# Fitting an antibody to an acidic helical surface

How do you grip a protein surface covered in charged and polar side chains? Each group a binder buries must give up its water, and wants a suitable partner in return. That is the problem posed by this WXG100 family type VII secretion target from Pseudoclavibacter, where the site is mostly helical and rich in aspartate and glutamate, with small alanines and glycines between them.

The target sequence: MMQGGNPEDMERVKTVIETERGEVEQAMRALQAQVDSLIPDIWNGPDADAFVAEFNGDVVSRFEAVLQDMETAANELGRNAEEQRMTSAS

The starting antibody Fv: VH: QVQLQESGPGLVKPSQTLSLTCTVSAYSITSKYSWNWIRQHPGKGLEWIGYIDGEGLILYNPSLKSRVTISRDTSKNQFSLKLSSVTAADTAVYYCARLDKTIGVDSWGQGTTLTVSS VL: DIQMTQSPSSLSASVGDRVTITCRASQNISRLVAWYQQKPGKVPKPLIYSASRLQSGVPSRFSGSGSGTDFTLTISSLQPEDVATYFCHQYYFSPLTFGAGTKLELK

The predicted pose of the binder on its target:
């Protein structure tokens, strides 16, 4: 039995990851925009500034790290699929 | 009060991997800050490379992500940078830095100059 | 990426002058801007955080203002020791970015 993966399935999963990453990023940006809309018109002062900074530093940064991991996983699948095609073509 | 000290080679040849370590004193790298690598090119501004935070979460500048690895050793209170496949464009002063999410970068190491030369 | 466009790139002024340096963000970054002073051969020194809050030990002639996209660093009466390069820095979200700097010189 040949070891390795099916390149077409790898690329399908890669596309799913890329699509879901886009959806996660859109949701994160929408949430961030809602939080940012508090300052300065609704909430102003050092407590408001700290809240936005802590939200971005804690919540948004974790989303960003997940988005970077999803990108890495998708790129690895793309490289592996290409390697499987090159191996099969030779 | 927090002290950050970079260490590593001052000269690296093209295509090699740069490896730098930052030793942190007076605060644990597992505390609430992020621990950043930032570089300053000759005659240019500052460029953020990436960070590792107190929980071990790592985030990279997308422009450098394919060549950068950040890691830490909590037992030595150190965090490190590896930058692969260096070119002359990577010549810069490299800083480690502590960032507080409400203040920005609040503490800088003294910087270490890296020169990439054949 | 959030670009921080800093102007002017260089500036000459006399002792006692009011100096204004601006930074414009490519998107709303709330008030999450800091300003730094860097003298030749030295590390950046924090001056202002949260757009307008003065760091401890920084002379009161320094002030900051702005919210959203437009930010200003002001030196109310320039002193000889203020000769330096000044940078803005956004810490709203990654990648963290900096203005290109303003080199301030005495006339």

Every structure here is a model, and each verdict on binding is a prediction drawn from a computed interface score. Antibody residues carry a VH or VL prefix and are numbered sequentially along each chain. Each round edits the best design so far, the incumbent, and is compared with it.

## 1. VH L59F + VL S94Q

Problem: What happens with VH L59F in CDR-H2 and VL S94Q in CDR-L3?

Solution: The pair is computed to be strongly unfavorable, and the starting design stays. VH L59 rests against target E64, A65 and Q68, while VL S94 only grazes E64. The edited antibody cannot be placed reliably. Both side chains grow, so crowding is plausible, but neither can be singled out.

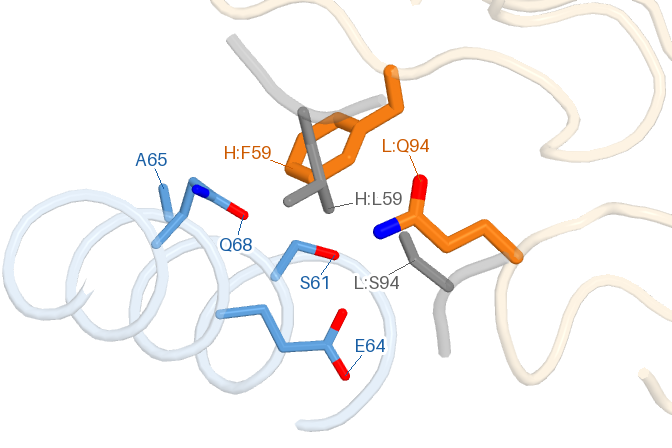
VH L59F and VL S94Q near target S61, E64, A65 and Q68, with old side chains in gray, new ones in orange and target residues in blue. In every panel, a dashed line is a polar contact in that particular model; the discussion ignores those that don't recur across predictions.

## 2. VL Y92N

Problem: How does VL Y92N, trading a CDR-L3 ring for a small amide, fare?

Solution: It is superior by the score and becomes the incumbent. Tyrosine lies against target Q32, D36 and N56, hydrogen bonding to D36 and, through backbone, to N56. Asparagine makes side-chain hydrogen bonds with each of them and adds a backbone bond to Q32. An amide both donates and accepts, which probably suits this polar cluster.

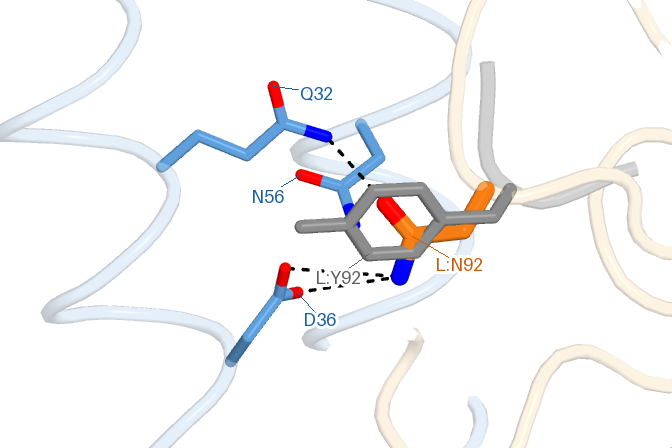
VL Y92N beside target Q32, D36 and N56.

## 3. VH L59M + VL L32E

Problem: What comes of VH L59M in CDR-H2 together with VL L32E in CDR-L1?

Solution: The score falls steeply, and the incumbent stands. No trustworthy complex emerges. Methionine changes the shape presented to target E64, A65 and Q68, while glutamate puts a charge where VL L32 touches target A53. Either could be responsible.

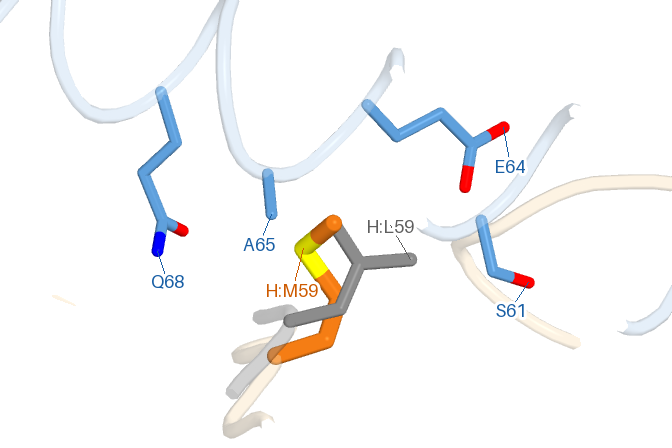
VH L59M near target S61, E64, A65 and Q68.

## 4. VH Y60P + VL S30R

Problem: What is the effect of VH Y60P in CDR-H2 plus VL S30R in CDR-L1?

Solution: This design is far inferior by the score and is dropped. Its binding mode is unresolved. VH Y60 makes a backbone hydrogen bond to target Q68, which proline, rigid and lacking an amide hydrogen, might disturb. Arginine also brings much more bulk where VL S30 meets target D36. The round cannot separate these effects.

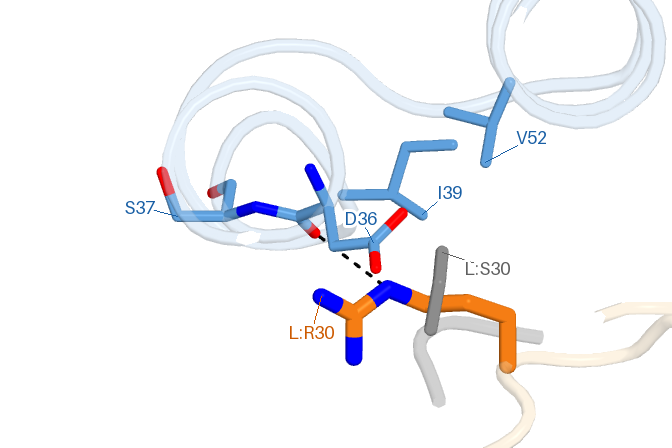
VL S30R near target D36, S37, I39 and V52.

## 5. VL N92F

Problem: What does a purely hydrophobic ring, VL N92F, do in CDR-L3?

Solution: It is computed to be highly unfavorable, so asparagine stays. Phenylalanine leans on target D36 and N56 with a backbone bond to N56, but the side-chain hydrogen bonds vanish. Covering polar groups without partnering them is a likely cost. Elsewhere, VH K65 loses its salt bridge to target E71, and VL R53 leaves target P46.

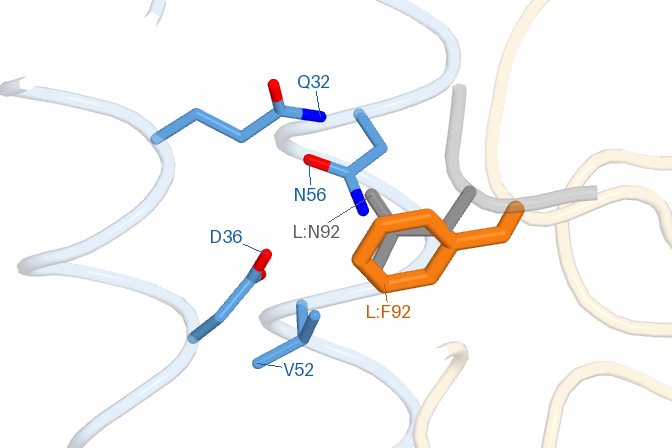
VL N92F with target Q32, D36, V52 and N56.

## 6. VL R53S

Problem: How does the design respond to VL R53S in CDR-L2?

Solution: The edit is computed to be unfavorable and is discarded. Arginine lies against target P46 and forms a salt bridge with D49, whereas serine holds no lasting contact. It presumably lacks the reach, as well as the charge, to engage this edge of the site.

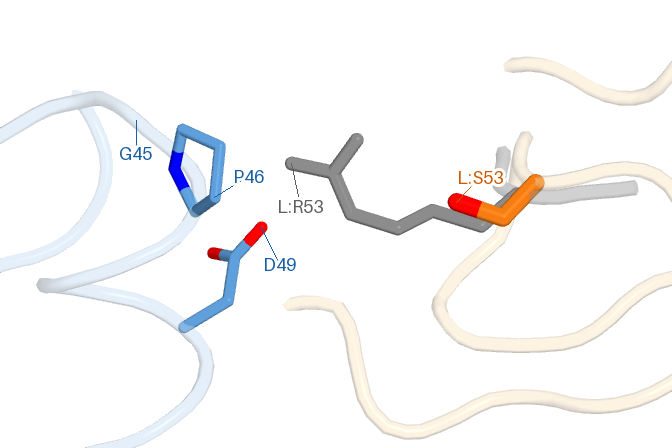
VL R53S near target G45, P46 and D49.

## 7. VH L59V

Problem: What about VH L59V, a shorter hydrophobic side chain in CDR-H2?

Solution: Valine is far inferior by the score, and leucine remains. The model again finds no dependable pose, this time after a single edit. Valine branches closer to the backbone and may not reproduce leucine's fit against target E64, A65 and Q68. Together with the phenylalanine and methionine designs, this suggests that shape matters here, though only valine is tested alone.

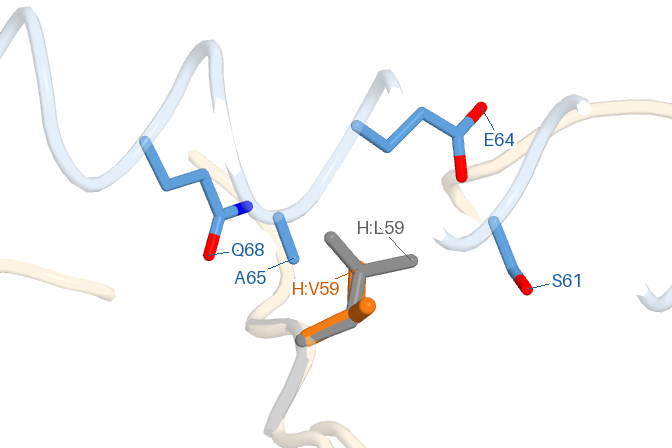
VH L59V near target S61, E64, A65 and Q68.

## 8. VL S30K

Problem: What does a positive charge from VL S30K do in CDR-L1?

Solution: The score is essentially unchanged, and serine stays. Lysine keeps the contact with target D36, reaches I39 and hydrogen bonds to its backbone, while VH T102 picks up target A50. However, VL R31 loses I39 and VL R53 loses its salt bridge to target D49. The gains and losses may cancel.

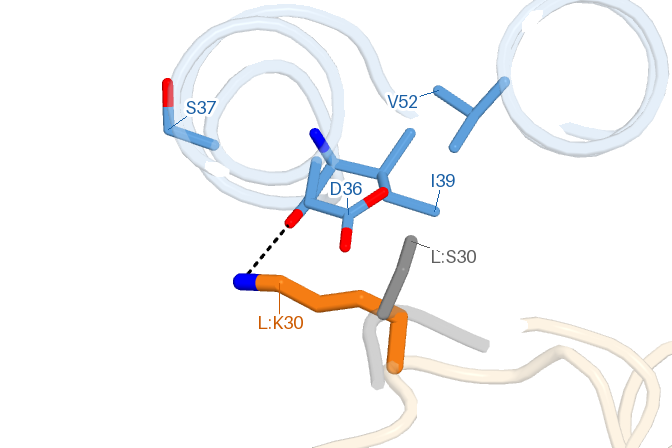
VL S30K with target D36, S37, I39 and V52.

## 9. VL S30E + VL F93M

Problem: How do VL S30E in CDR-L1 and VL F93M in CDR-L3 fare together?

Solution: They are inferior by the score, and neither is kept. Glutamate sits close to the like charge of target D36, and methionine only brushes target Q32, where phenylalanine made firmer contact. VL N92 loses its hydrogen bonds to target D36 and N56, and VL R31 loses target I39. Repulsion is a reasonable suspect, but methionine may contribute.

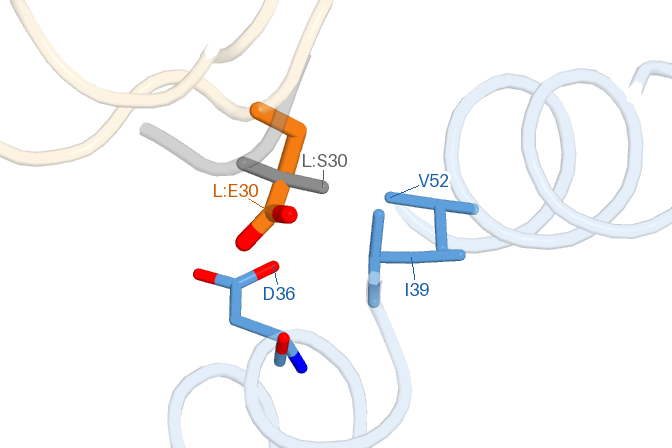
VL S30E near target D36, I39 and V52.

## 10. VL F93S

Problem: What follows from VL F93S, which swaps a CDR-L3 ring for a hydroxyl?

Solution: The edit is computed to be favorable, giving a new incumbent. Phenylalanine simply rests against target Q32, while serine hydrogen bonds to it. VL S94 gains side-chain and backbone bonds to target E64, and VL L32 now touches target N56, although VL N92 loses its bond there. A small polar residue may let the loop settle more comfortably.

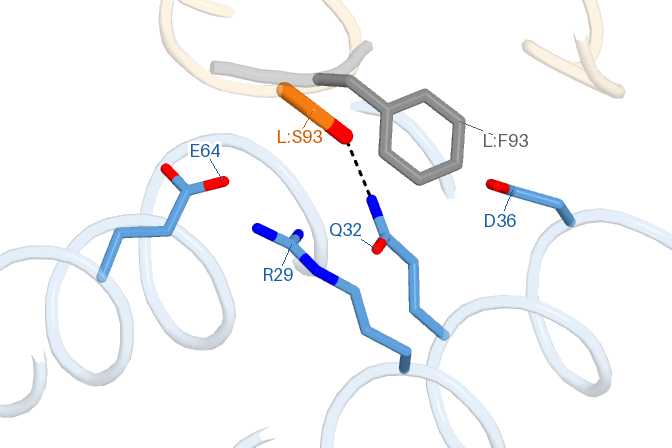
VL F93S with target R29, Q32, D36 and E64.

## 11. VH Y51H

Problem: Does VH Y51H in CDR-H2 change anything?

Solution: The result is a tie by the score, so tyrosine is retained. Either ring only skims target S61, which probably leaves little to gain or lose from this swap.

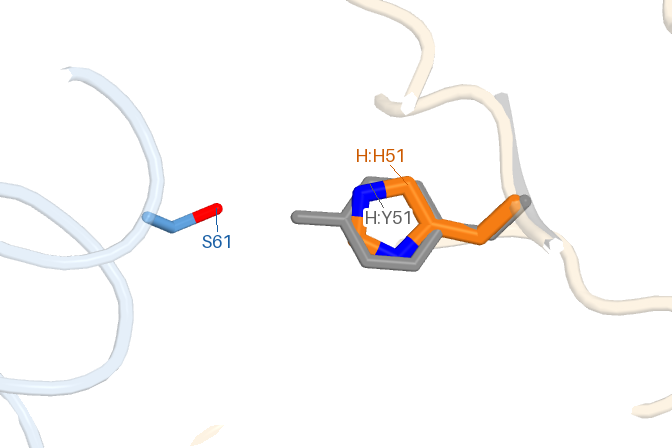
VH Y51H beside target S61.

## 12. VL R31K

Problem: How does one cation compare with another in CDR-L1, with VL R31K?

Solution: The edit is computed to be neutral, and arginine stays. Lysine preserves the contact with target I39 and the salt bridge to D49, and lies against D49 too. VL S30 also reaches I39. A long, positive side chain seems to be what counts, and either residue supplies it.

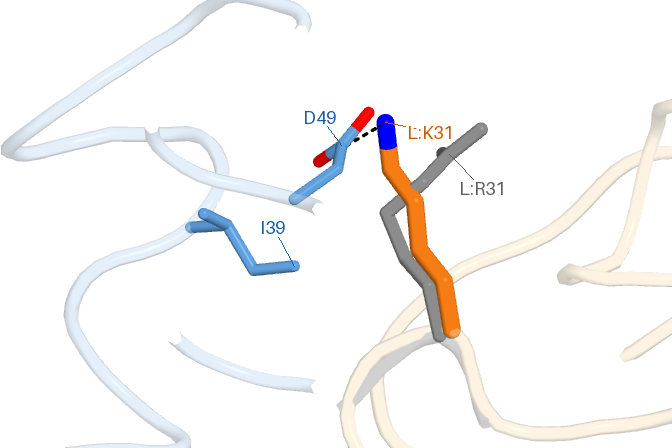
VL R31K with target I39 and D49.

## 13. VH Y60V + VH K101R

Problem: What do VH Y60V in CDR-H2 and VH K101R in CDR-H3 do as a pair?

Solution: They leave the score about level and are not adopted. Valine keeps the backbone bond to target Q68, which needs no particular ring. Arginine, like lysine, lies along target E54, G57 and D58, but its salt bridge goes to E54 instead of D58. VH K32 also pairs with E54. Possibly offsetting that, VH K65 loses its links to target E71 and the Q68 backbone, and VL N92 its backbone bond to target Q32.

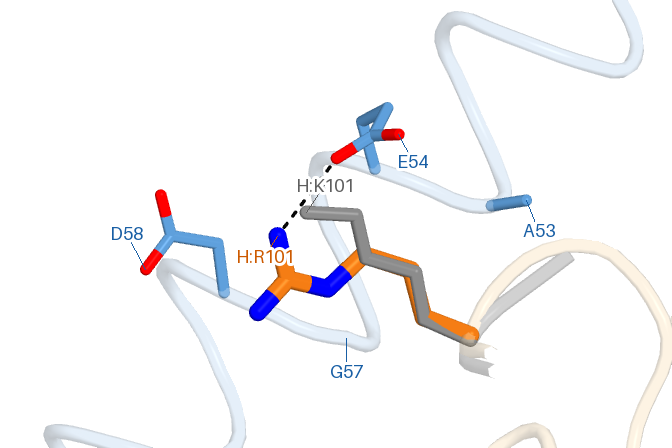
VH K101R with target A53, E54, G57 and D58.

## 14. VL L32N

Problem: How does an amide fare in CDR-L1, with VL L32N?

Solution: It is computed to be unfavorable, so leucine stays. Asparagine trades leucine's contacts with target A53 and N56 for a hydrogen bond to D36, and the antibody shifts. VH I58 gains a backbone bond to target Q68, and VH K101 leaves target E54 for N56. VH K65 lets go of target E71 and the Q68 backbone. Leucine's nonpolar contact may help hold the whole Fv in register.

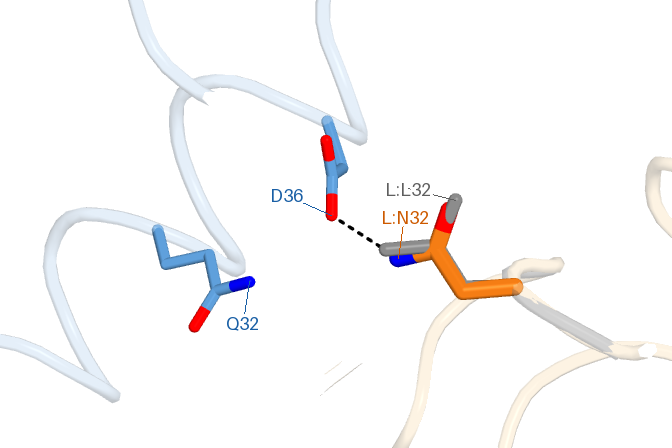
VL L32N near target Q32 and D36, with the old binder laid onto the new pose.

## 15. VL S93N

Problem: What happens when VL S93N puts another amide in CDR-L3?

Solution: The score hardly moves, and serine remains. Asparagine also hydrogen bonds to target Q32, suggesting that either small polar residue will serve. Surrounding contacts reshuffle: gains include a bond from VH Y51 to target S61, and losses include the VL S94 backbone bond to target E64.

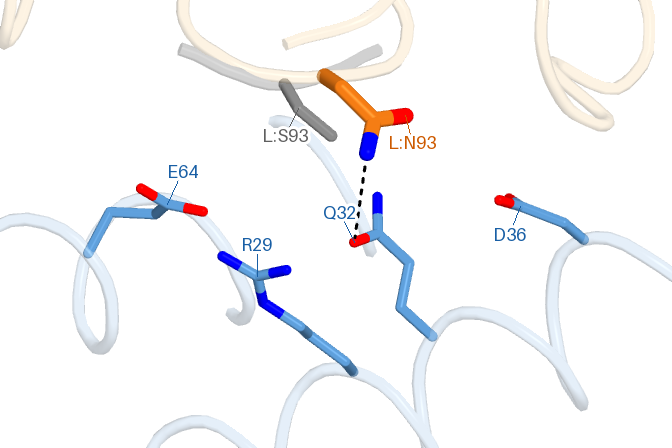
VL S93N with target R29, Q32, D36 and E64.

## 16. VH T102L + VL S30A

Problem: What results from VH T102L in CDR-H3 combined with VL S30A in CDR-L1?

Solution: The combination is superior by the score, and both edits join the incumbent. Leucine keeps threonine's contact with target A53 and extends to D49. Alanine touches target D36 as serine did, and VH K101 adds a salt bridge to target E54. Broader nonpolar coverage may help, but neither edit is tested alone.

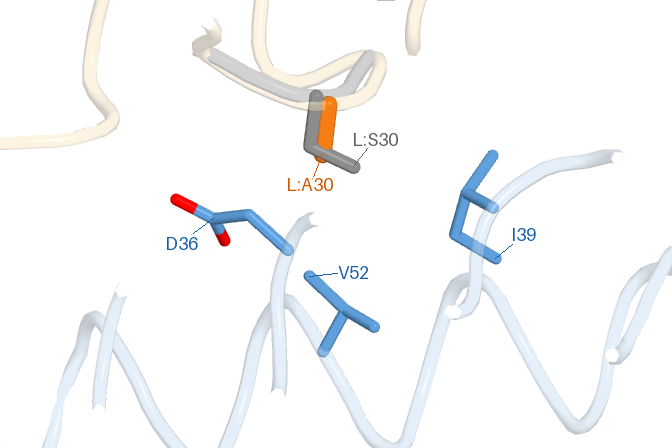
VL S30A near target D36, I39 and V52.

## 17. VH L102Y

Problem: How does an aromatic residue in CDR-H3, VH L102Y, compare?

Solution: It is computed to be about equivalent, and leucine is kept. Tyrosine covers target A50 and A53 in place of D49 and A53, so this spot appears to accept different large side chains. VH K101 loses its bridge to target E54 and VH K65 its bond to the target Q68 backbone, with no clear net penalty.

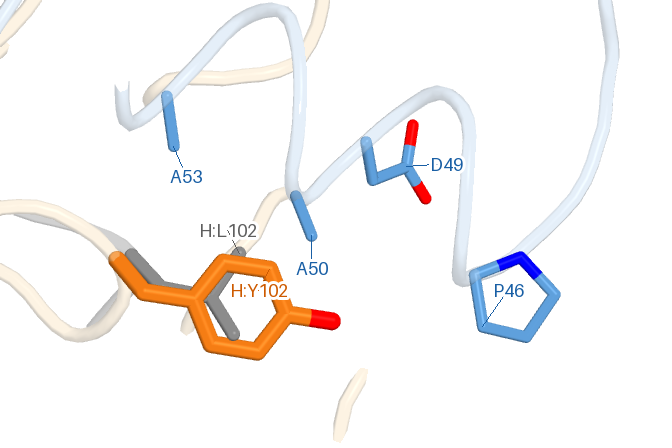
VH L102Y with target P46, D49, A50 and A53.

## 18. VH E55S

Problem: What does removing a charge from CDR-H2 with VH E55S do?

Solution: By the score it is a draw, and glutamate stays. The salt bridge to target R62 dwindles to a glancing contact, and VH K65 loses its bond to the target Q68 backbone. The contacts alone do not explain the tie, though an exposed ion pair can be worth little in water.

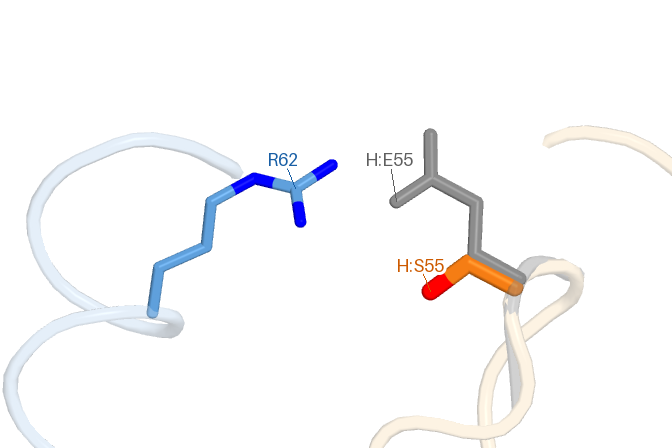
VH E55S beside target R62.

## What this target wants

The best design comes from round 16 and carries VH T102L + VL S30A + VL Y92N + VL F93S. It is computed to be far superior to the start, with a confidently modeled interface.

Its sequence: VH: QVQLQESGPGLVKPSQTLSLTCTVSAYSITSKYSWNWIRQHPGKGLEWIGYIDGEGLILYNPSLKSRVTISRDTSKNQFSLKLSSVTAADTAVYYCARLDKLIGVDSWGQGTTLTVSS VL: DIQMTQSPSSLSASVGDRVTITCRASQNIARLVAWYQQKPGKVPKPLIYSASRLQSGVPSRFSGSGSGTDFTLTISSLQPEDVATYFCHQYNSSPLTFGAGTKLELK

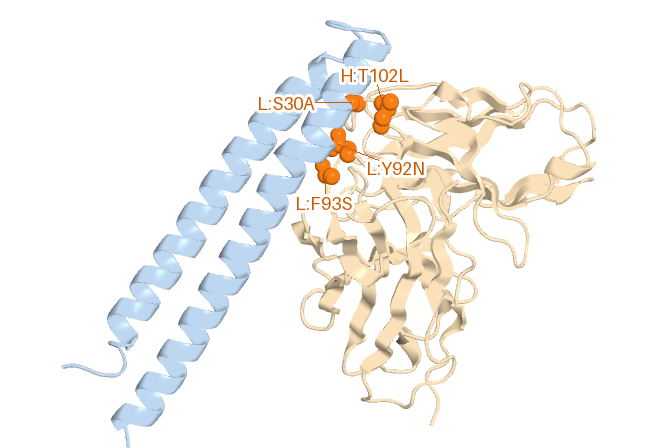
The final complex, with the target in pale blue, the binder in pale orange and side chains that differ from the start as orange spheres.

The predictions favor small hydrogen-bonding residues in CDR-L3: asparagine at VL 92, facing target Q32 and D36, and serine or asparagine at VL 93, facing Q32. Alongside them, VL S94 bonds to target E64.

They favor leucine at VH 59 against target E64, A65 and Q68, and at VL 32 against target A53 and N56. VH 102 accommodates leucine or tyrosine over target A53.

Long cations meet the target's acids: VL R53 and either arginine or lysine at VL 31 for D49, VH K101 for E54 and D58, and framework VH K65 for E71. The VH E55 bridge to target R62 appears dispensable.

The predictions argue against the aromatic residues tried at VL 92 and 93, valine at VH 59, asparagine at VL 32 and serine at VL 53. With less certainty, since they appear only in paired edits, they also discourage other replacements at VH 59, proline at VH 60, and an acid at VL 30 beside target D36.